# Mutating a nanobody against the methyltransferase RsmD

The target was 16S rRNA (guanine(966)-N(2))-methyltransferase RsmD from a Bacillota bacterium: MRIITGTAKGHRLKSLKGQQTRPTADRVKEAVFNVLNPVIAGSHFLDLFAGTGNVGIEALSRGAEYAIFIDENPAACQVIKENLEKTRLLDRAEVYRQDARRAIEILSRRGKQFTLIFVDPPYRQGLVEPVLRLIDQNNLLVQAGWIIVESGANEQLPETVGRLSLFRRATYGDTRISYYQLGGVSPLANQRGEDRRMI

The starting binder was a 120-residue nanobody (VHH): EVQLAESGGGLVEPGGSLRLSCAASGRIFSIFAMGWGRQAPGKQRELVATIYSGGLTNYVDSVKGRFTISRDNAKNTVYLQMNSLKPEDTAVYYCNAVILDPGFGPHLSWGQGTQVTVSS

Backbone model:
């Protein structure tokens, strides 16, 4: 795997050995980032099942402002950090060893929001819908933001989850990419009074 | 800080057209997206249309083909052209902006709203 475009273009990323997370194929990653191109620069990116950091590092290379990487596997978190160092992107990243659902709650408590969230859980374990529901309930996605879900081509994903609505879907062999956005408005009715800043 | 000023609301007959405007001022360089939401009496505010700083647009299904969002970068103004208006489009329309702040993170700002009434 390698970084396709941006400041880290051409860097090969370290992978996990043995029976490990399947990284997003370079063709699928290229297709996803072609779709994300108009919204990637300056973005606040969350990679919830980060693996080797393949997707989140590509986002940073293409001009994301910062990225948070979540993975429960300590070996994966170490590889992400090494890949971030290798690409000189570590100063724009945070890496957390954490279960994705717990991470959503922690990030919400810290007042974090994201313009782009990438969700690539293990296929066919029923994890997508519960994770999407938690993202919505915890207000992690900013208005106008997107959630990108990678799943198996045969997985049935809902068209709506809470306030989230599917607006794009594409299939690449055995991989499906589904794009969600908020269909409803944030609970904020007034501008400044709803704005929260982390210390 | 970004300030949003809406205009262009009013009373129109079914099938008519209106054009809403939203002028943005203040820290314009930090805007990720602008758009419109609306709130009908007794209903929750819903998103209507979004335009990203790169020019991409999105619409809620109920207005696709009838409404067009556009931007004039020289004036920092976003427009909503509303054609083929129906009584169900009656609402207060609110301009919004998603602001990127490198040290603070993204956040949402709303305007004060402009009334659109579609009635014979």

The site combined target loops around Pro38–Ser43, Lys112–Thr115 and Val142–Gly145 with strand residues such as His44, Tyr66 and Trp146. The nanobody met it with its binding loops, CDR1, CDR2 and CDR3, and part of its framework. Numbering is sequential along each chain and follows no antibody scheme.

Nothing here was measured: every structure and every outcome was a computational prediction. A script chose the mutations, making each on the best design so far, called the template.

## 1. F104E

The F104E variant was predicted to bind about as well as the starting design. Phe104, in CDR3, had rested against the target's Arg196, whereas glutamate only grazed the neighbouring Arg197. An acid near arginines can look attractive, but no salt bridge appeared, and the ring seemed dispensable. The starting design remained the template.

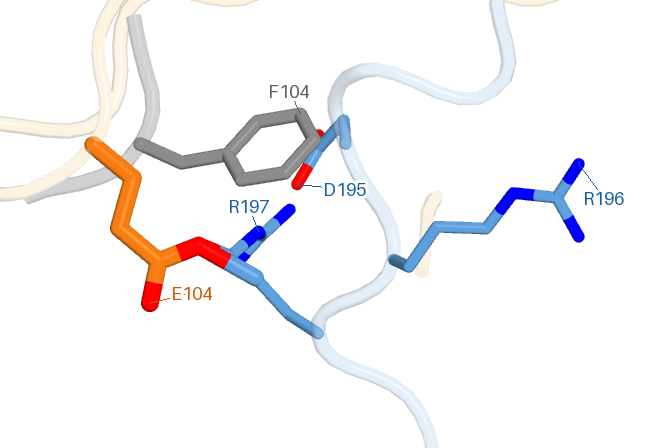
F104E with the old side chain in gray, the new one in orange, and target residues Asp195, Arg196 and Arg197 in blue. Each close-up shows one of several predicted models, with close polar atoms joined by dashes; the description keeps to bonds found in a majority of the models.

## 2. F32L

F32L made predicted binding much weaker and was dropped. In CDR1, Phe32 had nestled against the target's Val39, Thr115 and Ala144. The leucine mutant could not be placed reliably, so there were no new contacts to compare. Leucine is also hydrophobic, which suggested that the size and flat shape of the ring mattered.

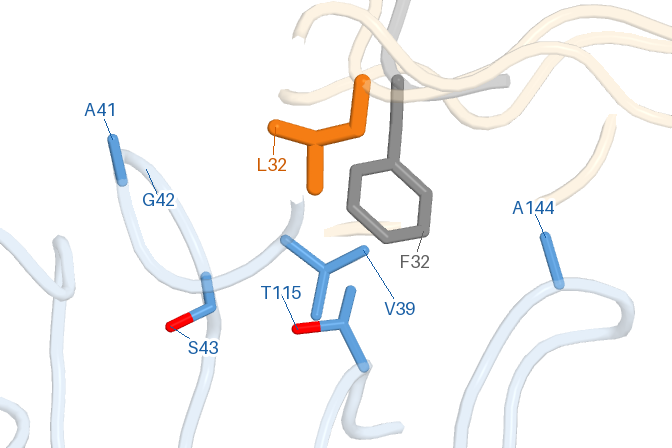
F32L among target residues including Val39, Ser43, Thr115 and Ala144.

## 3. D101R

Predicted binding improved with D101R. This CDR3 position only brushed the target's His44, whether it held aspartate or arginine. Reversing a charge can alter longer-range electrostatics or a loop's preferred shape, but the contacts did not explain the gain. The mutant became the template.

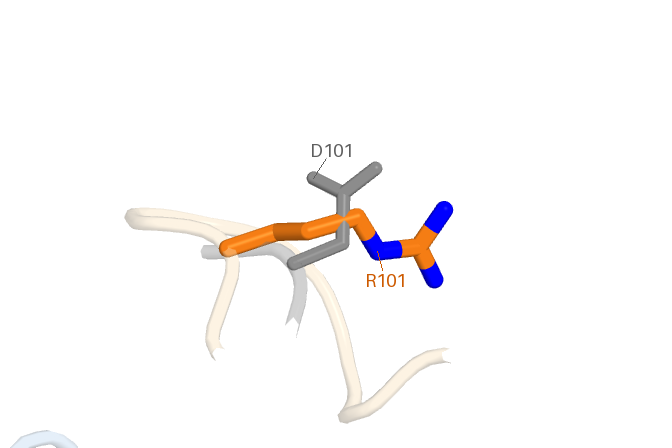
D101R, with no target residue near enough to be drawn.

## 4. Y52S

The computed outcome of Y52S was a large loss in target engagement. Tyr52, in CDR2, had lain against the target's Val39 and Ala144 while hydrogen bonding to Trp146 and the Ala144 backbone. Serine kept no lasting contact, and the nanobody shifted, bringing its Asn58 against the target's Gln181 and Leu182. Serine has a hydroxyl too, but probably lacked the reach and surface that the ring supplied. Tyr52 stayed.

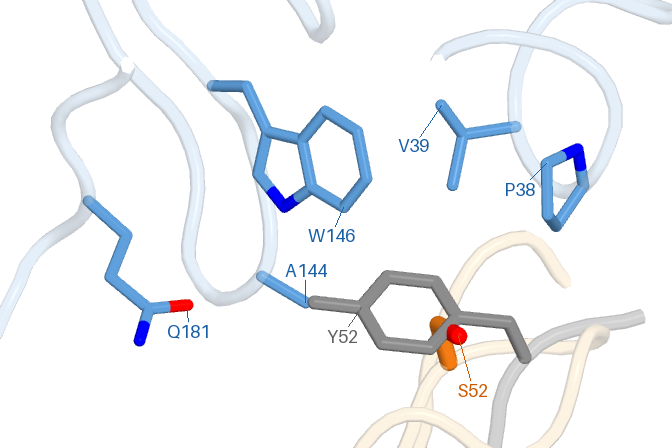
Y52S beside the target's Pro38, Val39, Ala144, Trp146 and Gln181.

## 5. P106A

My read on P106A was a probable gain in predicted affinity. Pro106, in CDR3, had touched the target's His44, Gln113, Phe114, Thr115 and Val142, of which alanine kept only Gln113. The binder resettled: its Leu100 moved from the target's Gly42 to His44 and Thr115, and its Phe32 traded the target's Val39 for Val142.

A smaller, less constrained residue may have let the loop sit more comfortably, even while touching less itself. P106A joined D101R in the template.

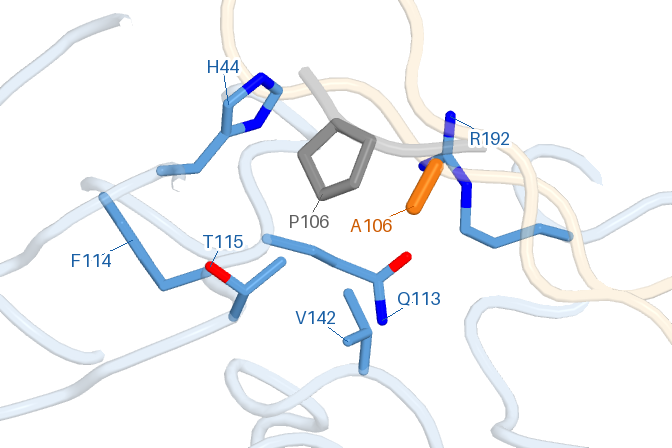
P106A with nearby target residues, including His44, Gln113, Phe114, Thr115 and Val142.

## 6. F32Y

The F32Y variant was modelled as a weaker binder than the template and was set aside. Phe32 had contacted the target's Thr115, Val142, Ala144 and Gly145. Tyrosine kept Thr115 but otherwise leaned on Val39 and Ser43, hydrogen bonding to the Val39 backbone. The pose moved, and the binder's Asn96 lost its hydrogen bond to the target's Gln143. Accommodating the hydroxyl may have cost more than its new bond returned.

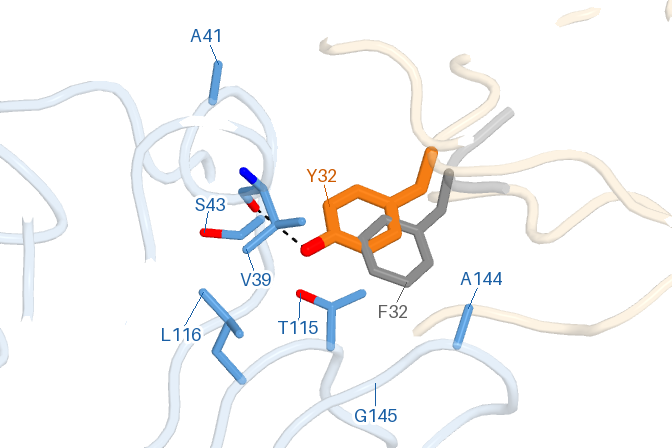
F32Y amid target residues including Val39, Ser43, Thr115, Ala144 and Gly145.

## 7. G103E

G103E made computed binding weaker. Gly103, in CDR3, had hovered at the edge of the target's Tyr66 and Lys112, and glutamate merely skimmed that lysine despite their opposite charges. The nanobody shifted, gaining contacts with the target's Val142 and Val185 but losing the hydrogen bond from its own Asn96 to the target's Gln143. Glycine was retained.

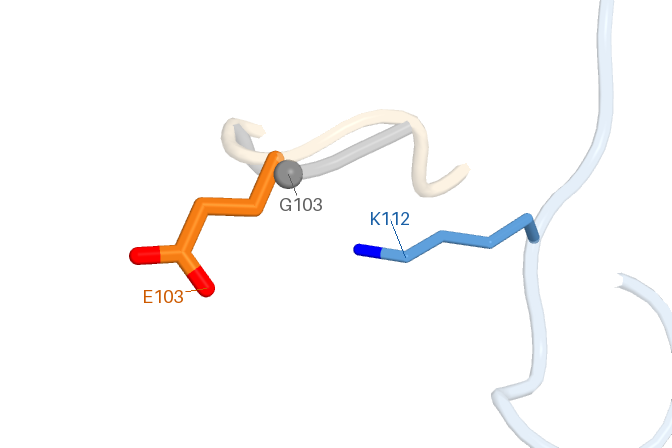
G103E next to the target's Lys112.

## 8. G103Q

With G103Q, predicted binding worsened. The new residue's backbone hydrogen bonded to the target's Lys112, but the pose changed: binder Phe32 left target Gly145, and binder Ala106 swapped target Gln113 for Val142. Since neutral glutamine also fell short, charge alone was an unlikely explanation. This template may have benefited from glycine's flexibility, and it stayed unchanged.

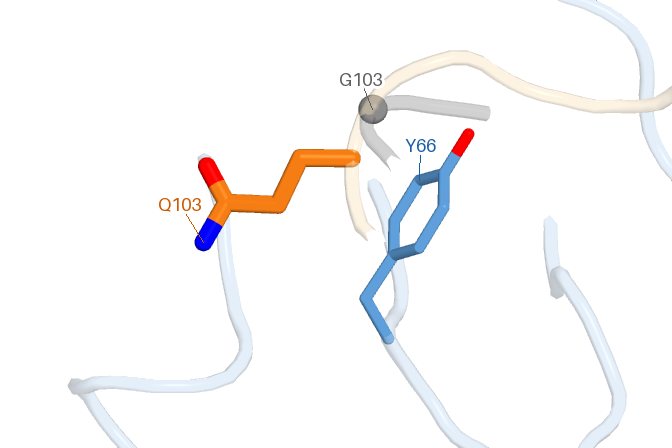
G103Q next to the target's Tyr66.

## 9. Y52S

The outcome of Y52S, now on the template carrying P106A, was a large predicted loss. Tyr52 had still been packing against the target's Val39 and Ala144 and hydrogen bonding to Trp146 and the Ala144 backbone. With serine, no dependable binding arrangement emerged. The change in CDR3 had evidently not relieved the need for this tyrosine, which was kept.

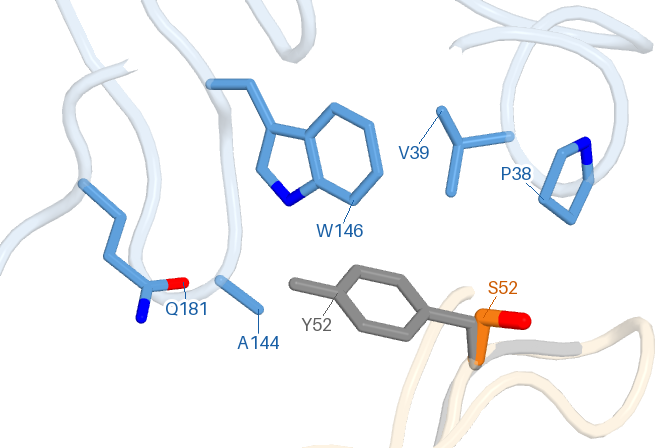
Y52S laid onto the earlier design's pose, with target residues Pro38, Val39, Ala144, Trp146 and Gln181.

## 10. L100T

I read L100T as a likely gain in modelled affinity. Leu100, in CDR3, had leaned on the target's His44 and Thr115, whereas threonine sat against Gly42 and hydrogen bonded to its backbone. As the pose adjusted, binder Ser53 gained a hydrogen bond to the backbone of target Ala41, and binder Phe32 exchanged the target's Val142 and Gly145 for Val39 and Ser43.

A small polar side chain plausibly suited this target loop's exposed backbone better. The bond from binder Asn96 to target Gln143 disappeared here too, so it was apparently not essential. L100T was carried forward with D101R/P106A.

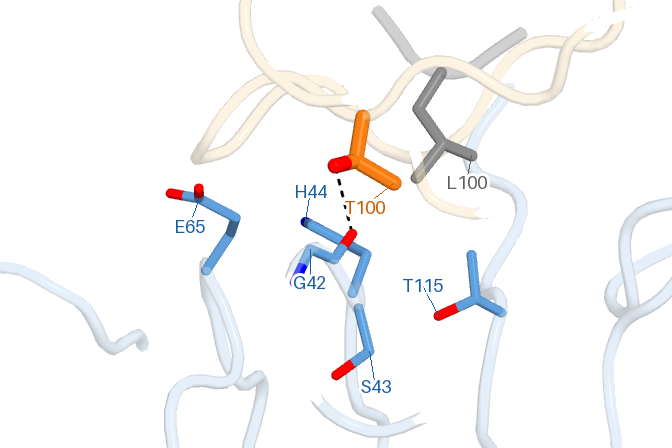
L100T alongside the target's Gly42, Ser43, His44, Glu65 and Thr115.

## 11. A106L

The A106L variant was a much weaker predicted binder than the template. Ala106 had touched the target's Val142 and formed a backbone-to-backbone hydrogen bond with Gln113. Leucine pressed against both residues and the target's His44, but that bond vanished as the pose shifted, along with the one from binder Gly103 to target Lys112. The extra bulk probably pushed CDR3 out of position, consistent with alanine's earlier advantage over proline. Alanine stayed.

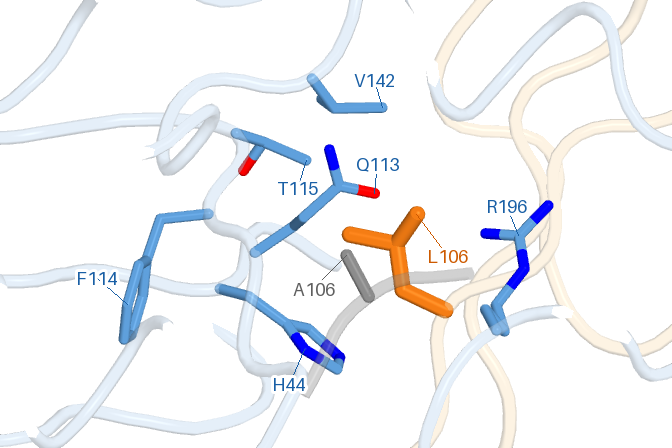
A106L among target residues including His44, Gln113, Phe114, Thr115 and Val142.

## 12. L56F

L56F weakened modelled binding and was not kept. Leu56, in CDR2, had sat against the target's Pro38 and Trp146, and phenylalanine had the same partners. Elsewhere, binder Thr100 picked up target His44. The contacts gave no clear reason for the loss, though a rigid ring may have fitted this patch less well than a branched chain.

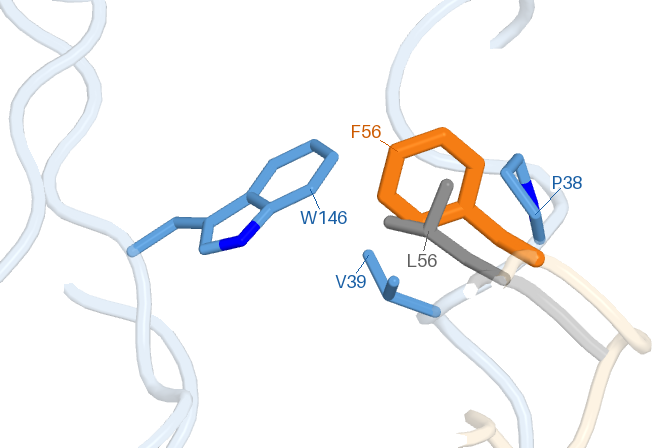
L56F beside the target's Pro38, Val39 and Trp146.

## 13. S53T

Predicted binding held roughly level with S53T. Ser53, in CDR2, had touched the target's Ala41 and hydrogen bonded to its backbone, while threonine found no consistent partner. That bond therefore seemed to contribute little, as can happen when water is a good substitute. With nothing gained, the template kept serine.

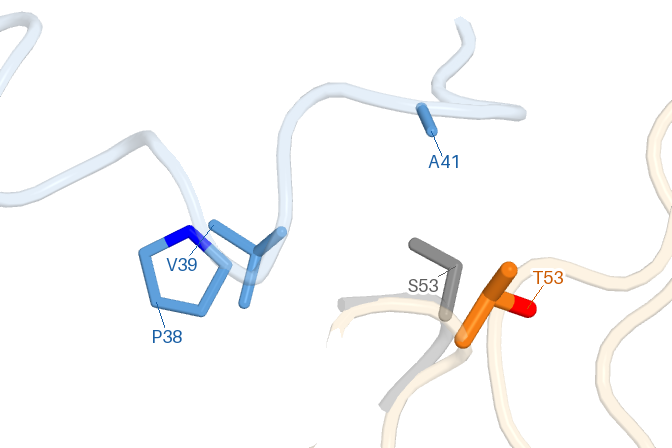
S53T near the target's Pro38, Val39 and Ala41.

## 14. L56P

For L56P, the computed outcome was a loss in engagement. Proline preserved leucine's contact with the target's Pro38 but no longer reached Trp146. The pose moved, and binder Ser53 lost its bond to target Ala41. Because S53T had shed that bond harmlessly, reduced packing or proline's backbone constraint seemed the likelier cause. Leu56 remained.

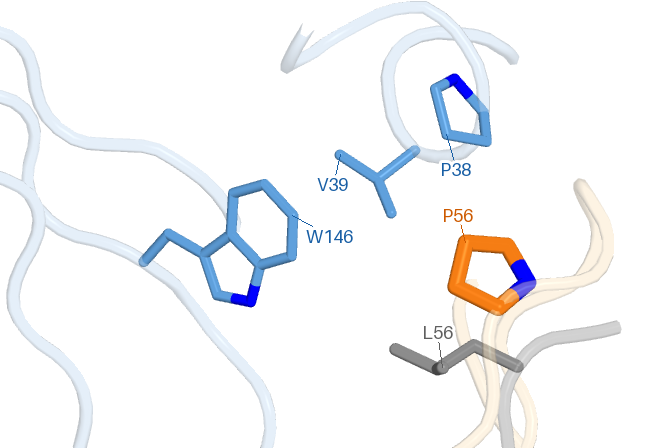
L56P with target residues Pro38, Val39 and Trp146.

## 15. G103E

My read on G103E, this time with L100T present, was probably no real difference in predicted affinity. Gly103 now had a backbone hydrogen bond to the target's Lys112, and glutamate preserved it while adding contact with the target's Tyr66. The pose held, suggesting that the loop could now accommodate a side chain that had earlier been harmful. The template did not change.

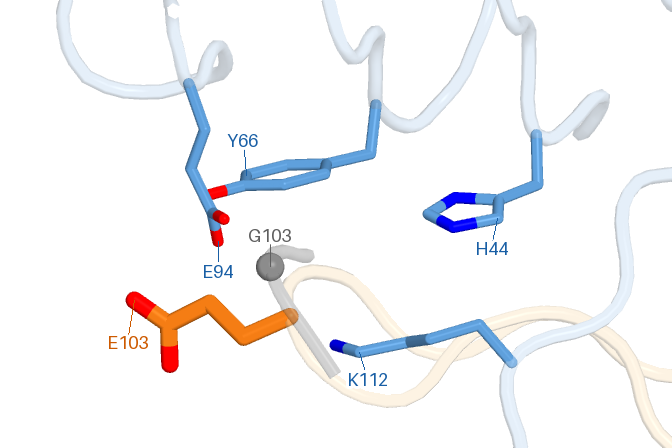
G103E amid the target's His44, Tyr66, Glu94 and Lys112.

## 16. T100S

The T100S variant was expected to bind much like the template. Serine gave up threonine's packing against the target's Gly42 but maintained the hydrogen bond to its backbone. This pointed to a small, hydroxyl-bearing side chain as the useful feature, with the methyl group largely optional. Threonine stayed in place.

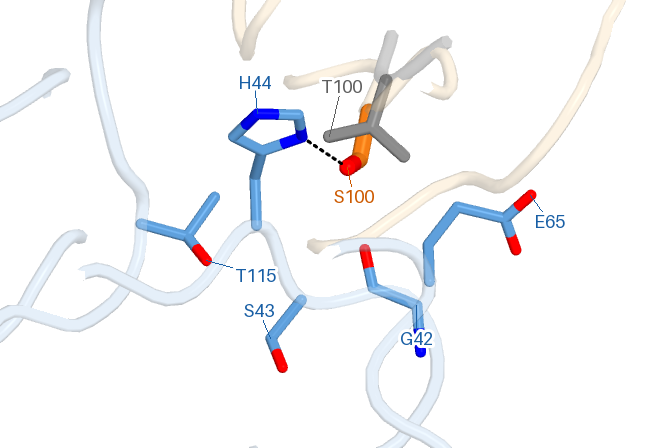
T100S beside target residues Gly42, Ser43, His44, Glu65 and Thr115.

## 17. P102H

P102H made predicted binding weaker and was discarded. Pro102, in CDR3, had rested on the target's Tyr66. Histidine kept that contact, reached the target's Arg92 and hydrogen bonded to the backbone of its Asp91, while the pose shifted. The added contacts did not account for a loss; perhaps proline's rigidity had helped hold the loop in shape.

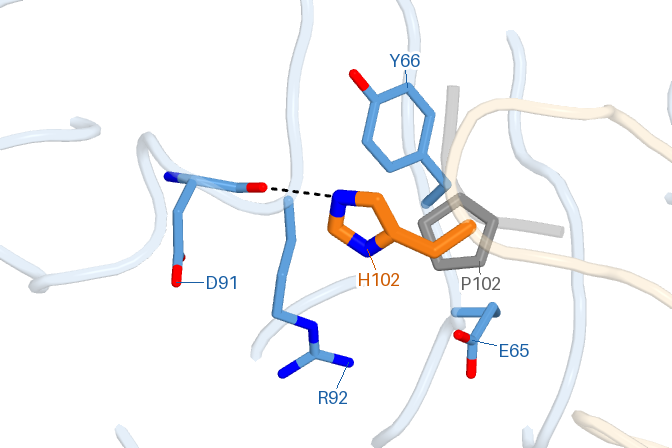
P102H near the target's Glu65, Tyr66, Asp91 and Arg92.

## 18. L56A

Modelled binding worsened sharply with L56A, so leucine was retained. Alanine still touched the target's Pro38 but fell short of Trp146, presumably leaving hydrophobic surface uncovered. Together with the phenylalanine and proline mutants, this suggested that binder position 56 needed both the length to span the patch and a shape to match it.

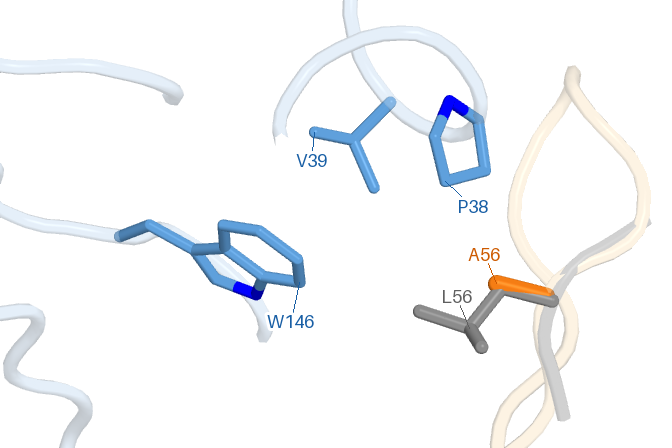
L56A alongside the target's Pro38, Val39 and Trp146.

## What this target wants from a binder

The best design carried L100T/D101R/P106A and was predicted to bind far better than the start, with a confidently modelled interface.

Its sequence was: EVQLAESGGGLVEPGGSLRLSCAASGRIFSIFAMGWGRQAPGKQRELVATIYSGGLTNYVDSVKGRFTISRDNAKNTVYLQMNSLKPEDTAVYYCNAVITRPGFGAHLSWGQGTQVTVSS

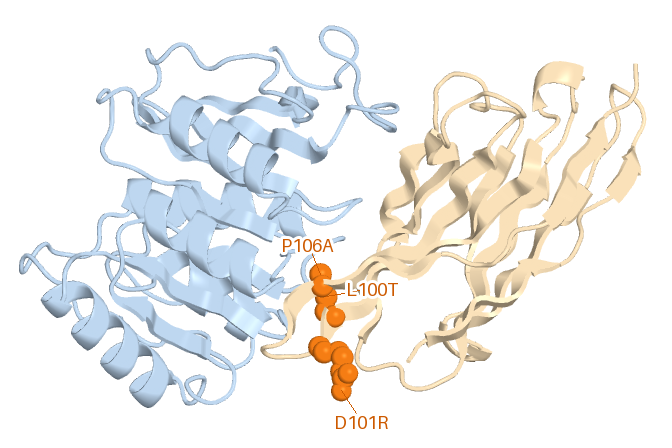
The whole final complex, with the target in pale blue, the binder in pale orange and the side chains changed by L100T/D101R/P106A as orange spheres.

The predictions favored an interface anchored by the binder's Phe32, Tyr52 and Leu56. Position 32 did best with a plain aromatic ring against the target's Val39, Ser43, Thr115 and Ala144. Position 52 appeared to need tyrosine's combination of ring and hydroxyl to engage the target's Val39, Ala144 and Trp146. At position 56, leucine best spanned the target's Pro38 and Trp146. Smaller replacements at these anchors were costly, and the larger ones tried at 32 and 56 also lost ground.

In CDR3, the predictions favored small residues that allowed hydrogen bonds to the target's backbone: threonine or serine at 100, facing target Gly42, and alanine at 106, beside target Gln113. Arginine beat aspartate at 101 for reasons the contacts left open. Proline was preferred to histidine at 102, and glycine was the safest choice at 103, where tolerance depended on the template. Binder positions 53 and 104 accepted the substitutions tried.

The changes to avoid, by these predictions, were trimming the anchors, adding bulk at 106, and chasing extra contacts at the expense of how the loops sat on the target.